A tryptophan stands out at this site as its only residue in a helix; the rest of the surface is made of strands and loops. It belongs to a phytocyanin domain-containing protein from Nelumbo nucifera, the target of a 92-residue minibinder. All structures and binding effects here are model predictions, and none is an experimental finding.

Target sequence: MAKTQIYLFLFAVMGCILMSPSSSTFIHVVGGSFGWGIPDNTTFYQDWAKPRTFGVGDKLVFLYRTGVHDVLEVSQKDFKACTQNNVTAMHFAGPTILELTEPGDHYYYCGVGAHCEAGQKLKITVCNKLGSSGHHSHN

Starting binder: QEPTLKFKGKEYTSSQLKEMIDELNEEMDENEDNLAKALLDFMKKHDFSPEDFAKFIIEGRKFHKANGKPSIKIDGEERDLKFIEEDLLEAQ

Predicted structure:
Amino acid sequence: MAKTQIYLFLFAVMGCILMSPSSSTFIHVVGGSFGWGIPDNTTFYQDWAKPRTFGVGDKLVFLYRTGVHDVLEVSQKDFKACTQNNVTAMHFAGPTILELTEPGDHYYYCGVGAHCEAGQKLKITVCNKLGSSGHHSHN
Amino acid sequence: QEPTLKFKGKEYTSSQLKEMIDELNEEMDENEDNLAKALLDFMKKHDFSPEDFAKFIIEGRKFHKANGKPSIKIDGEERDLKFIEEDLLEAQ
């Protein structure tokens, strides 16, 4: 075994979990028991996401009643500012189920009222599958 | 003669799909403090795996869209459905 391959594997484990070729689809219930709503503190969804690993092929489940919340997929700039200048997708029917098809950073928030400003927003980082590269790139 | 979605050996009309969503909403109302439990209870009642649940919701929304008029895609199936309904109301 080459030393270079061992170091690359160790770094991948520290940053992202490598998924096997027969990887299971993991379904993440955003916010767990609380679901998708206005949190008591603005770090709630980031704290939920922090111990988790998200891979291409996984799904997110946003549990909420239609009309009370929604799910907007947005740019990093809009996420930080809770603005809607460049919304890439809008989902108004609860529950919202999204498949993670592209690696990298993804940003979501509720566009109802001031819910984003109150902390109803989520950033995740999606990892590639083991041996996957450049598959179905979307930018 | 009414169109149906076939899923796991059962057939669902559009109104039966709405009843399934209403049932999930009732589970969430009964489990306000644990929405993940509401989802799991709904899945157990219908013998859905996590994959079955996800496909059921996704395919149900595609089925509902297919029973309406095609529209310009902006991204988001729910947006398309609302747009179509608004056009029908204005047509009177």
């Amino acid at each position: 075994m080459a030393k270079t391959q061992i170091y690359l594997f160790l770094f991948a484990v520290m940053g992202c979990i490598l998924m096997s070729p027969s990887s299971s689809t993991f379904i993440h219930v955003v916010g767990g028991s609380f679901g998708w709503g206005i949190p008591d503190n603005t770090t709630f969804y980031q704290d939920w996401a922090k111990p988790r690993t998200f891979g291409v092929g996984d799904k997110l489940v946003f549990l909420y009643r239609t009309g009370v919340h929604d799910v907007l997929e947005v740019s990093q700039k809009d996420f930080k500012a809770c603005t809607q200048n460049n919304v890439t997708a809008m989902h108004f029917a609860g529950p919202t189920i999204l498949e993670l098809t592209e690696p990298g950073d993804h940003y979501y928030y509720c566009g109802v009222g001031a819910h984003c400003e109150a902390g109803q927003k989520l950033k995740i980082t999606v990892c590639n599958k083991l041996g996957s590269s450049g598959h179905h790139s979307h930018n | 003669q009414e169109p149906t979605l076939k899923f796991k050996g059962k057939e669902y009309t559009s109104s039966q799909l709405k009843e399934m969503i209403d049932e999930l909403n009732e589970e969430m109302d009964e489990n306000e403090d644990n929405l993940a439990k509401a989802l799991l209870d709904f899945m157990k009642k219908h013998d859905f795996s996590p994959e079955d649940f996800a496909k059921f919701i996704i395919e149900g929304r595609k089925f509902h869209k297919a029973n309406g008029k095609p529209s310009i895609k902006i991204d988001g199936e729910e947006r398309d459905l609302k747009f179509i309904e608004e056009d029908l109301l204005e047509a009177q």

The starting design is the current lead until a mutant improves on it.

We begin with N34R+K82P, in two binder loops. Asn34 rests on the target's Ser33, while Lys82 has no steady contact. In terms of predicted binding, this is a long step backward, and no reliable pose emerges. Arginine may crowd the first loop, or proline may restrict the backbone of the second.

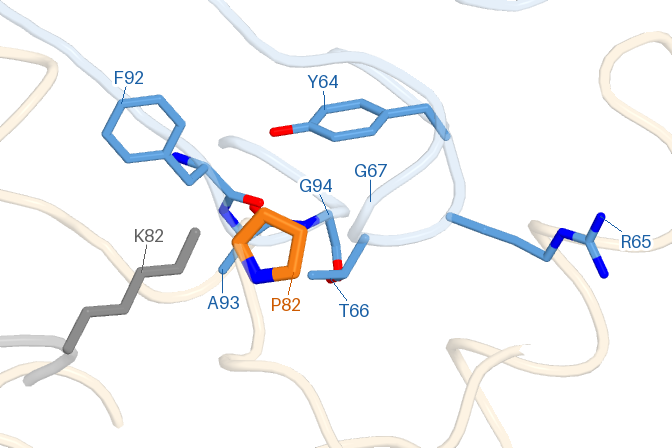
K82P overlaid on the earlier pose near target Tyr64, Arg65 and Phe92, with the old side chain gray, the new one orange and target residues blue. These views use one predicted model apiece and draw its polar contacts as dashes; only those that persist from model to model count as bonds in the text.

I58E+L89K changes Ile58 in the binder's third helix and Leu89 in its fourth, neither in steady contact with the target. Predicted affinity after the change: improved. Glu58 forms a salt bridge with the target's Lys59, despite the like charge of nearby target Glu99, and Lys89 makes no steady contact. The new charge pair is a plausible cause, though binder Asp87 also reaches target Gly32. Both mutations are carried forward.

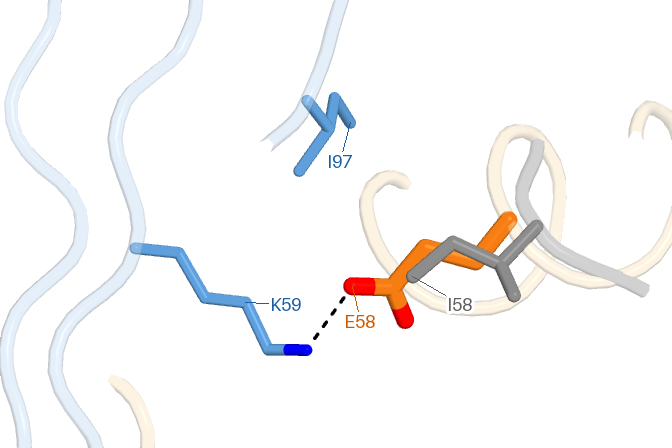
I58E with target Lys59 and Ile97.

N34V+L81I alters binder Asn34, on the target's Ser33, and loop residue Leu81, which lies against the target's Thr25, Ile27 and Lys59. In simulations of the complex, the mutant is predicted to bind far less favorably than the current lead. Its placement is uncertain. Both new side chains branch close to the backbone, which these loops may accommodate poorly.

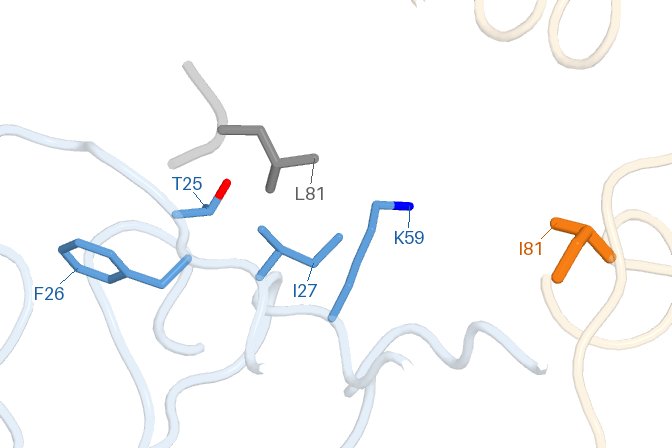
L81I overlaid on the earlier pose, with target Thr25, Phe26, Ile27 and Lys59.

M28F+D29Y falls in the binder's first helix, where Met28 lies across the target's Leu63, Tyr64 and Arg65, and Asp29 forms a salt bridge with that arginine. The predicted verdict is sharply reduced binding. The binder docks differently, with Phe28 on target Lys59 and Ile97 and Tyr29 without a steady partner. Two rigid rings probably substitute badly for a flexible chain and a matched charge.

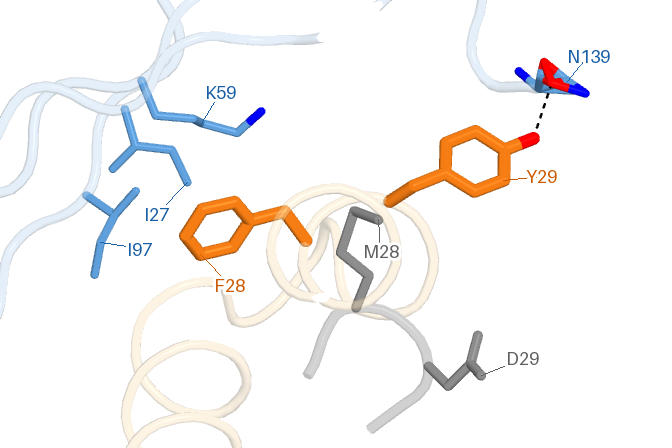
M28F+D29Y with target Ile27, Lys59 and Ile97, the old binder overlaid on the new pose.

L35M+L39A changes two leucines of the binder's second helix that touch the target's Leu63. Leu35 also contacts target Phe34 and Gly35 and makes a backbone hydrogen bond with Ser33. The mutant's affinity is expected to sink far below the current lead's, and the model cannot settle on a pose. A floppier methionine and a much smaller alanine may leave this hydrophobic patch poorly covered.

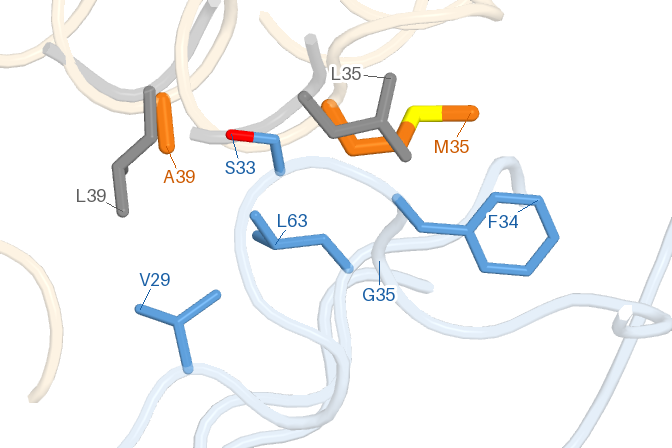
L35M+L39A with target Ser33, Phe34, Gly35 and Leu63.

I57S+R61Y lies in the binder's third helix. Ile57 sits on the target's Pro95 and Ile97, and Arg61 hydrogen-bonds to the backbone of target Ala93, Gly94 and Pro95. The predicted call: much worse. In a different pose, Ser57 bonds to the backbone of target Ile27 and Tyr61 lies on target Arg52. Giving up hydrophobic packing and arginine's hydrogen bonds together probably unseats the helix.

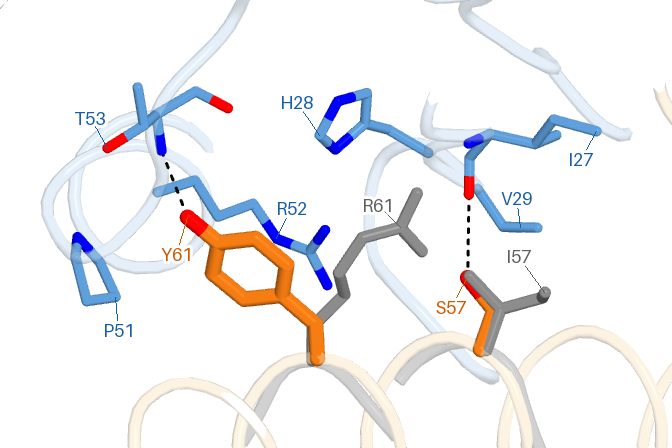
I57S+R61Y with target Ile27, Val29, Arg52 and Thr53, the old binder overlaid on the new pose.

L24F+F83H replaces Leu24, which meets the target's Pro95 from the binder's first helix, and Phe83, a loop residue covering the target's Ile27 and Val29. For predicted binding, this is a major setback, with no dependable pose. Histidine may be too polar for that nonpolar pair, or phenylalanine too bulky against the proline.

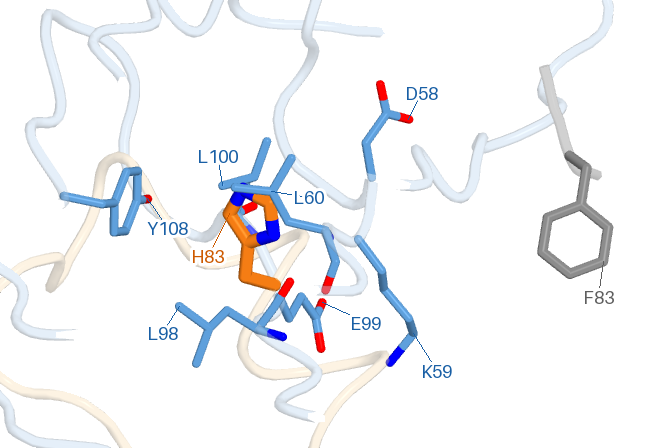
F83H overlaid on the earlier pose near target Lys59, Leu60, Leu98 and Glu99.

In I84A+D87V, binder Ile84 contacts the target's Phe26 and His28 and bonds backbone to backbone with Ile27. Binder Asp87 hydrogen-bonds to the target's Trp48 and the backbone of Val29, and forms a salt bridge with Arg52. Modelled affinity afterward: greatly reduced. No trustworthy pose is found. Valine cannot replace a carboxylate's polar bonds and alanine offers little packing, so either could be responsible.

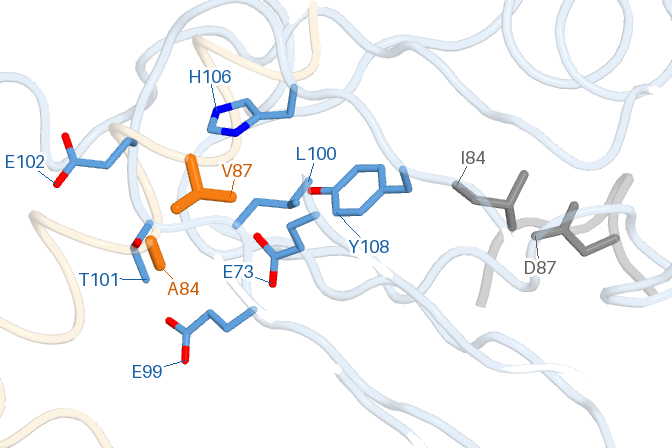
I84A+D87V overlaid on the earlier pose near target Glu99, Leu100, Thr101 and Glu102.

I21F+F83L enlarges Ile21, which grazes the target's Gly94 and Pro95 from the binder's first helix, and shrinks Phe83, over the target's Ile27 and Val29. The mutant is computed to bind much less favorably than the current lead. Neither new residue keeps a steady contact, and binder Arg61 loses its bond to target Ala93. Leucine's lack of contact suggests that position 83 needs size as well as hydrophobicity, although Phe21 may share the blame.

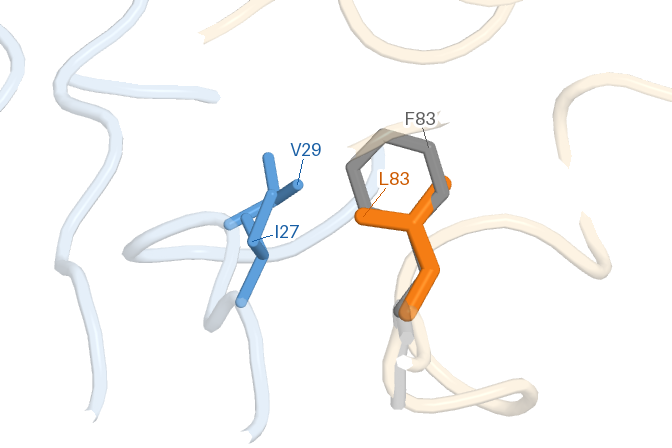
F83L with target Ile27 and Val29.

I21N+K82T revisits binder Ile21, at the edge of target Gly94 and Pro95, and Lys82. In the current lead, this lysine touches the target's Ser24 and Phe26 and makes backbone hydrogen bonds with Thr25 and Ile27. The computed verdict is reduced binding. Asn21 still just brushes the same residues, but Thr82 has no steady contact. The lost backbone pairing is the likelier cause.

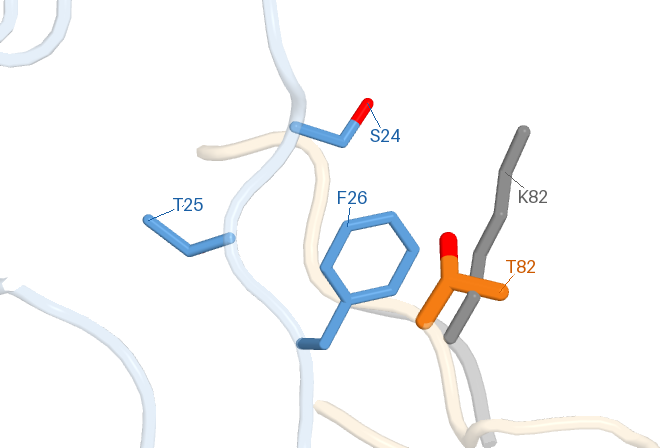
K82T with target Ser24, Thr25 and Phe26.

N25Q+A36G lengthens binder Asn25, in the first helix against the target's Arg65, and trims Ala36, in the second helix and lightly touching the target's Gly32, Ser33 and Leu63. Predicted affinity rises above the current lead's. Gln25 bonds to the backbone of target Thr66 and Gly94, while binder Gly36, Asp87 and Ala91 all gain backbone hydrogen bonds with target Ser33. Longer reach at 25 and a closer approach at 36 may both help. The pair is kept.

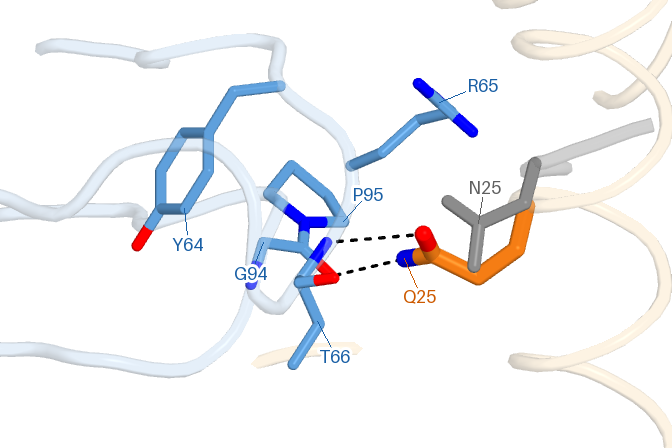
N25Q with target Arg65, Thr66, Gly94 and Pro95.

D80N+L81Y changes neighbors in a binder loop. Asp80 makes a backbone hydrogen bond with the target's Thr25, and Leu81 rests on target Thr25 and Ile27. The model's call on binding: better. Asn80 only skims Thr25, but Tyr81 spreads over the target's Thr25, Phe26, Ile27, Asp58 and Lys59 and bonds to the backbone of Gly57. Binder Arg79 also gains a salt bridge with target Glu99. A broad ring with a hydroxyl seems well suited to this partly polar surface. Both mutations join the current lead.

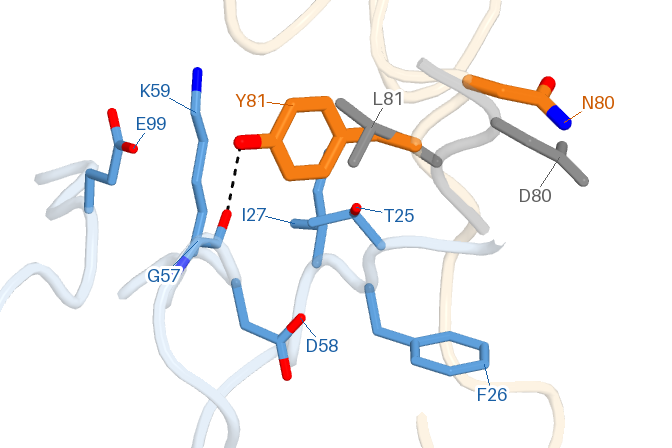
D80N+L81Y with target Thr25, Phe26, Ile27, Gly57, Asp58 and Lys59.

R61K+F83N replaces binder Arg61, bonded to the target backbone from Ala93 to Pro95, and Phe83, on target Ile27 and Val29. In terms of modelled binding, it falls well behind the current lead and lacks a credible pose. Lysine keeps the charge but not arginine's spread of hydrogen-bond donors, and asparagine removes a hydrophobic cover; either loss could matter.

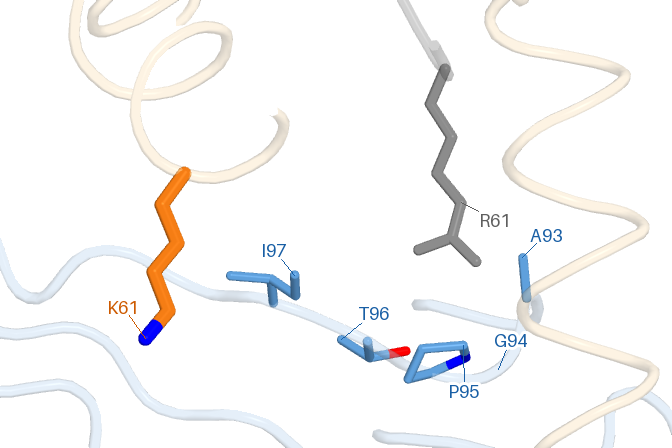
R61K overlaid on the earlier pose, with target Ala93, Gly94, Pro95 and Ile97.

M28L+D87V alters binder Met28, on the target's Leu63, Tyr64 and Arg65, and Asp87, which now bonds to the target's Val29, Ser33, Trp48 and Arg52. Expected affinity: greatly reduced, with the pose unresolved. Both mutants carrying Val87 behave this way, which points to the lost carboxylate, though neither tests it alone.

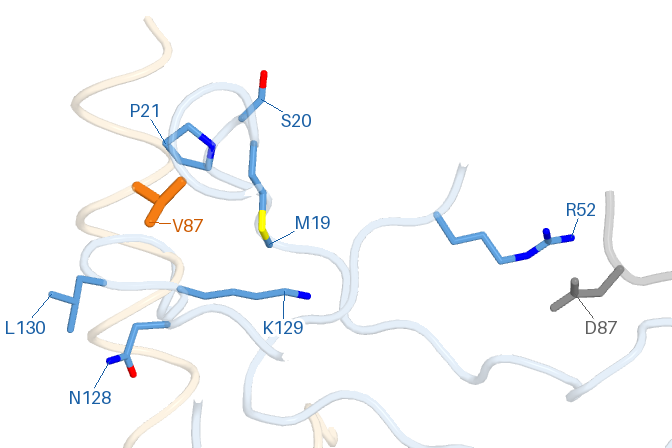
D87V overlaid on the earlier pose near target Ser20, Pro21 and Arg52.

E58A+E90L removes two binder glutamates. Glu58 pairs with the target's Lys59 and touches Ile97, while Glu90, in the fourth helix, grazes target Ser33. In simulations, the mutant is predicted to bind less favorably than the current lead. Ala58 makes no steady contact, and Leu90 stays marginal. This supports the inference that the salt bridge helps.

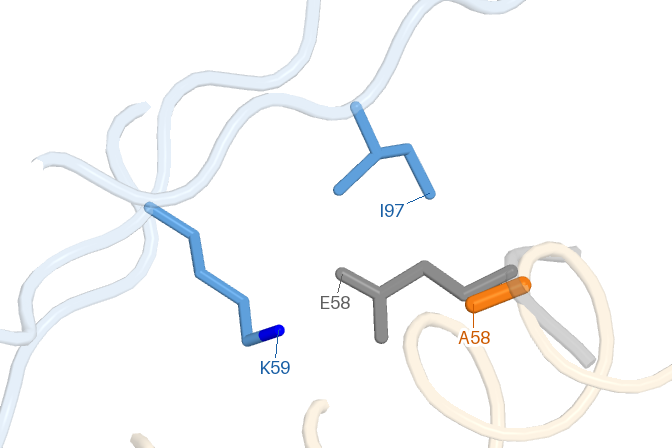
E58A with target Lys59 and Ile97.

R61Y+Y81I changes binder Arg61, on the target's Ala93 to Pro95 loop, and Tyr81, which spans target Thr25 to Ile27 and Gly57 to Lys59. The predicted verdict is weaker binding. Tyr61 keeps bonds to target Gly94 and Pro95 but not Ala93, Ile81 reaches only target Thr25 and Ile27, and binder Arg79 loses its salt bridge. Reduced coverage probably contributes. Tyr61 stays in place here, hinting that Ser57 helped drive the earlier change of pose.

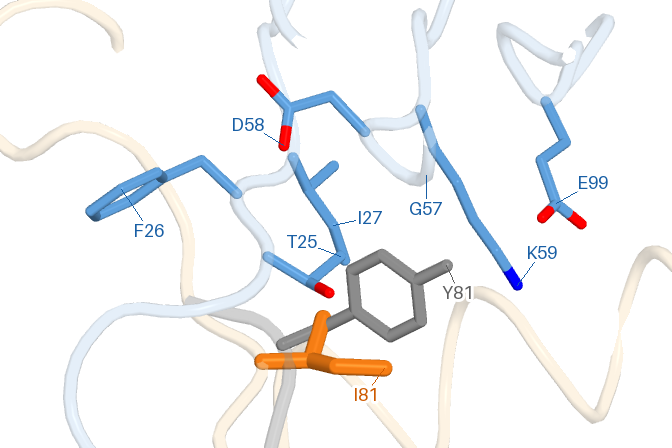
Y81I with target Thr25, Ile27, Gly57, Lys59 and Glu99.

F63L+Y81I combines a change at Phe63, in the binder's third helix and without steady target contact, with one at the broadly packed Tyr81. Affinity is predicted to drop below the current lead's. Leu63 gains no contact, and Ile81 holds only target Ile27. Losing the tyrosine is again the simplest explanation, although an effect of Leu63 on the binder's fold is possible.

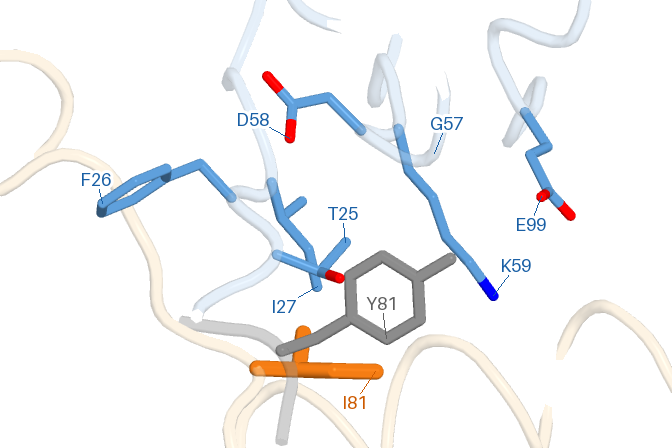
Y81I with target Phe26, Ile27, Asp58 and Lys59.

The best design overall carries N25Q+A36G+I58E+D80N+L81Y+L89K. It is predicted to bind far better than the start, and its interface is modelled with confidence.

Final binder: QEPTLKFKGKEYTSSQLKEMIDELQEEMDENEDNLGKALLDFMKKHDFSPEDFAKFIEEGRKFHKANGKPSIKIDGEERNYKFIEEDLKEAQ

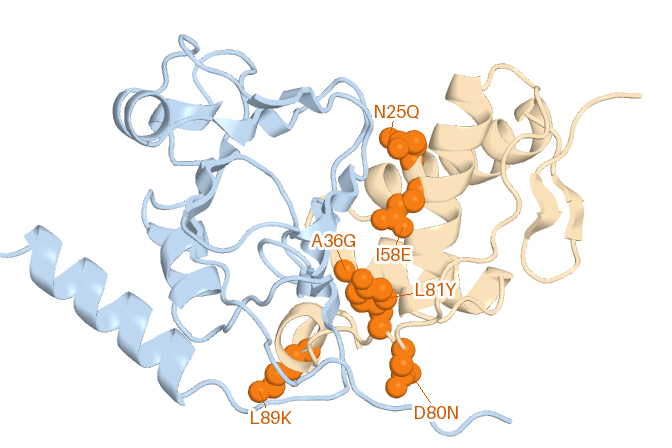
The final complex, with the target pale blue, the binder pale orange and side chains that differ from the start as orange spheres.

Since mutations came in pairs, advice on single positions is inference. The predictions favor hydrophobic side chains over the target's nonpolar patches: binder Met28, Leu35 and Leu39 on Leu63, Leu24 on Pro95, Phe53 and Ile57 on Ile97, Phe83 on Ile27 and Val29, and Ile84 on Phe26. They favor matched charges, with binder Asp29 facing target Arg65, Glu58 facing Lys59, Arg79 facing Glu99, and Asp87 meeting both Arg52 and Trp48.

They also favor hydrogen bonds to the target's exposed backbone, from a glutamine at binder position 25, a glycine at 36, an arginine at 61, a broad tyrosine at 81 and the main chain of Lys82. The changes to avoid are removing the acids at 29, 58 and 87, putting smaller or polar residues at 57 and 83, shrinking Tyr81, adding rings along the first helix, and disturbing the loops at 34 and 82.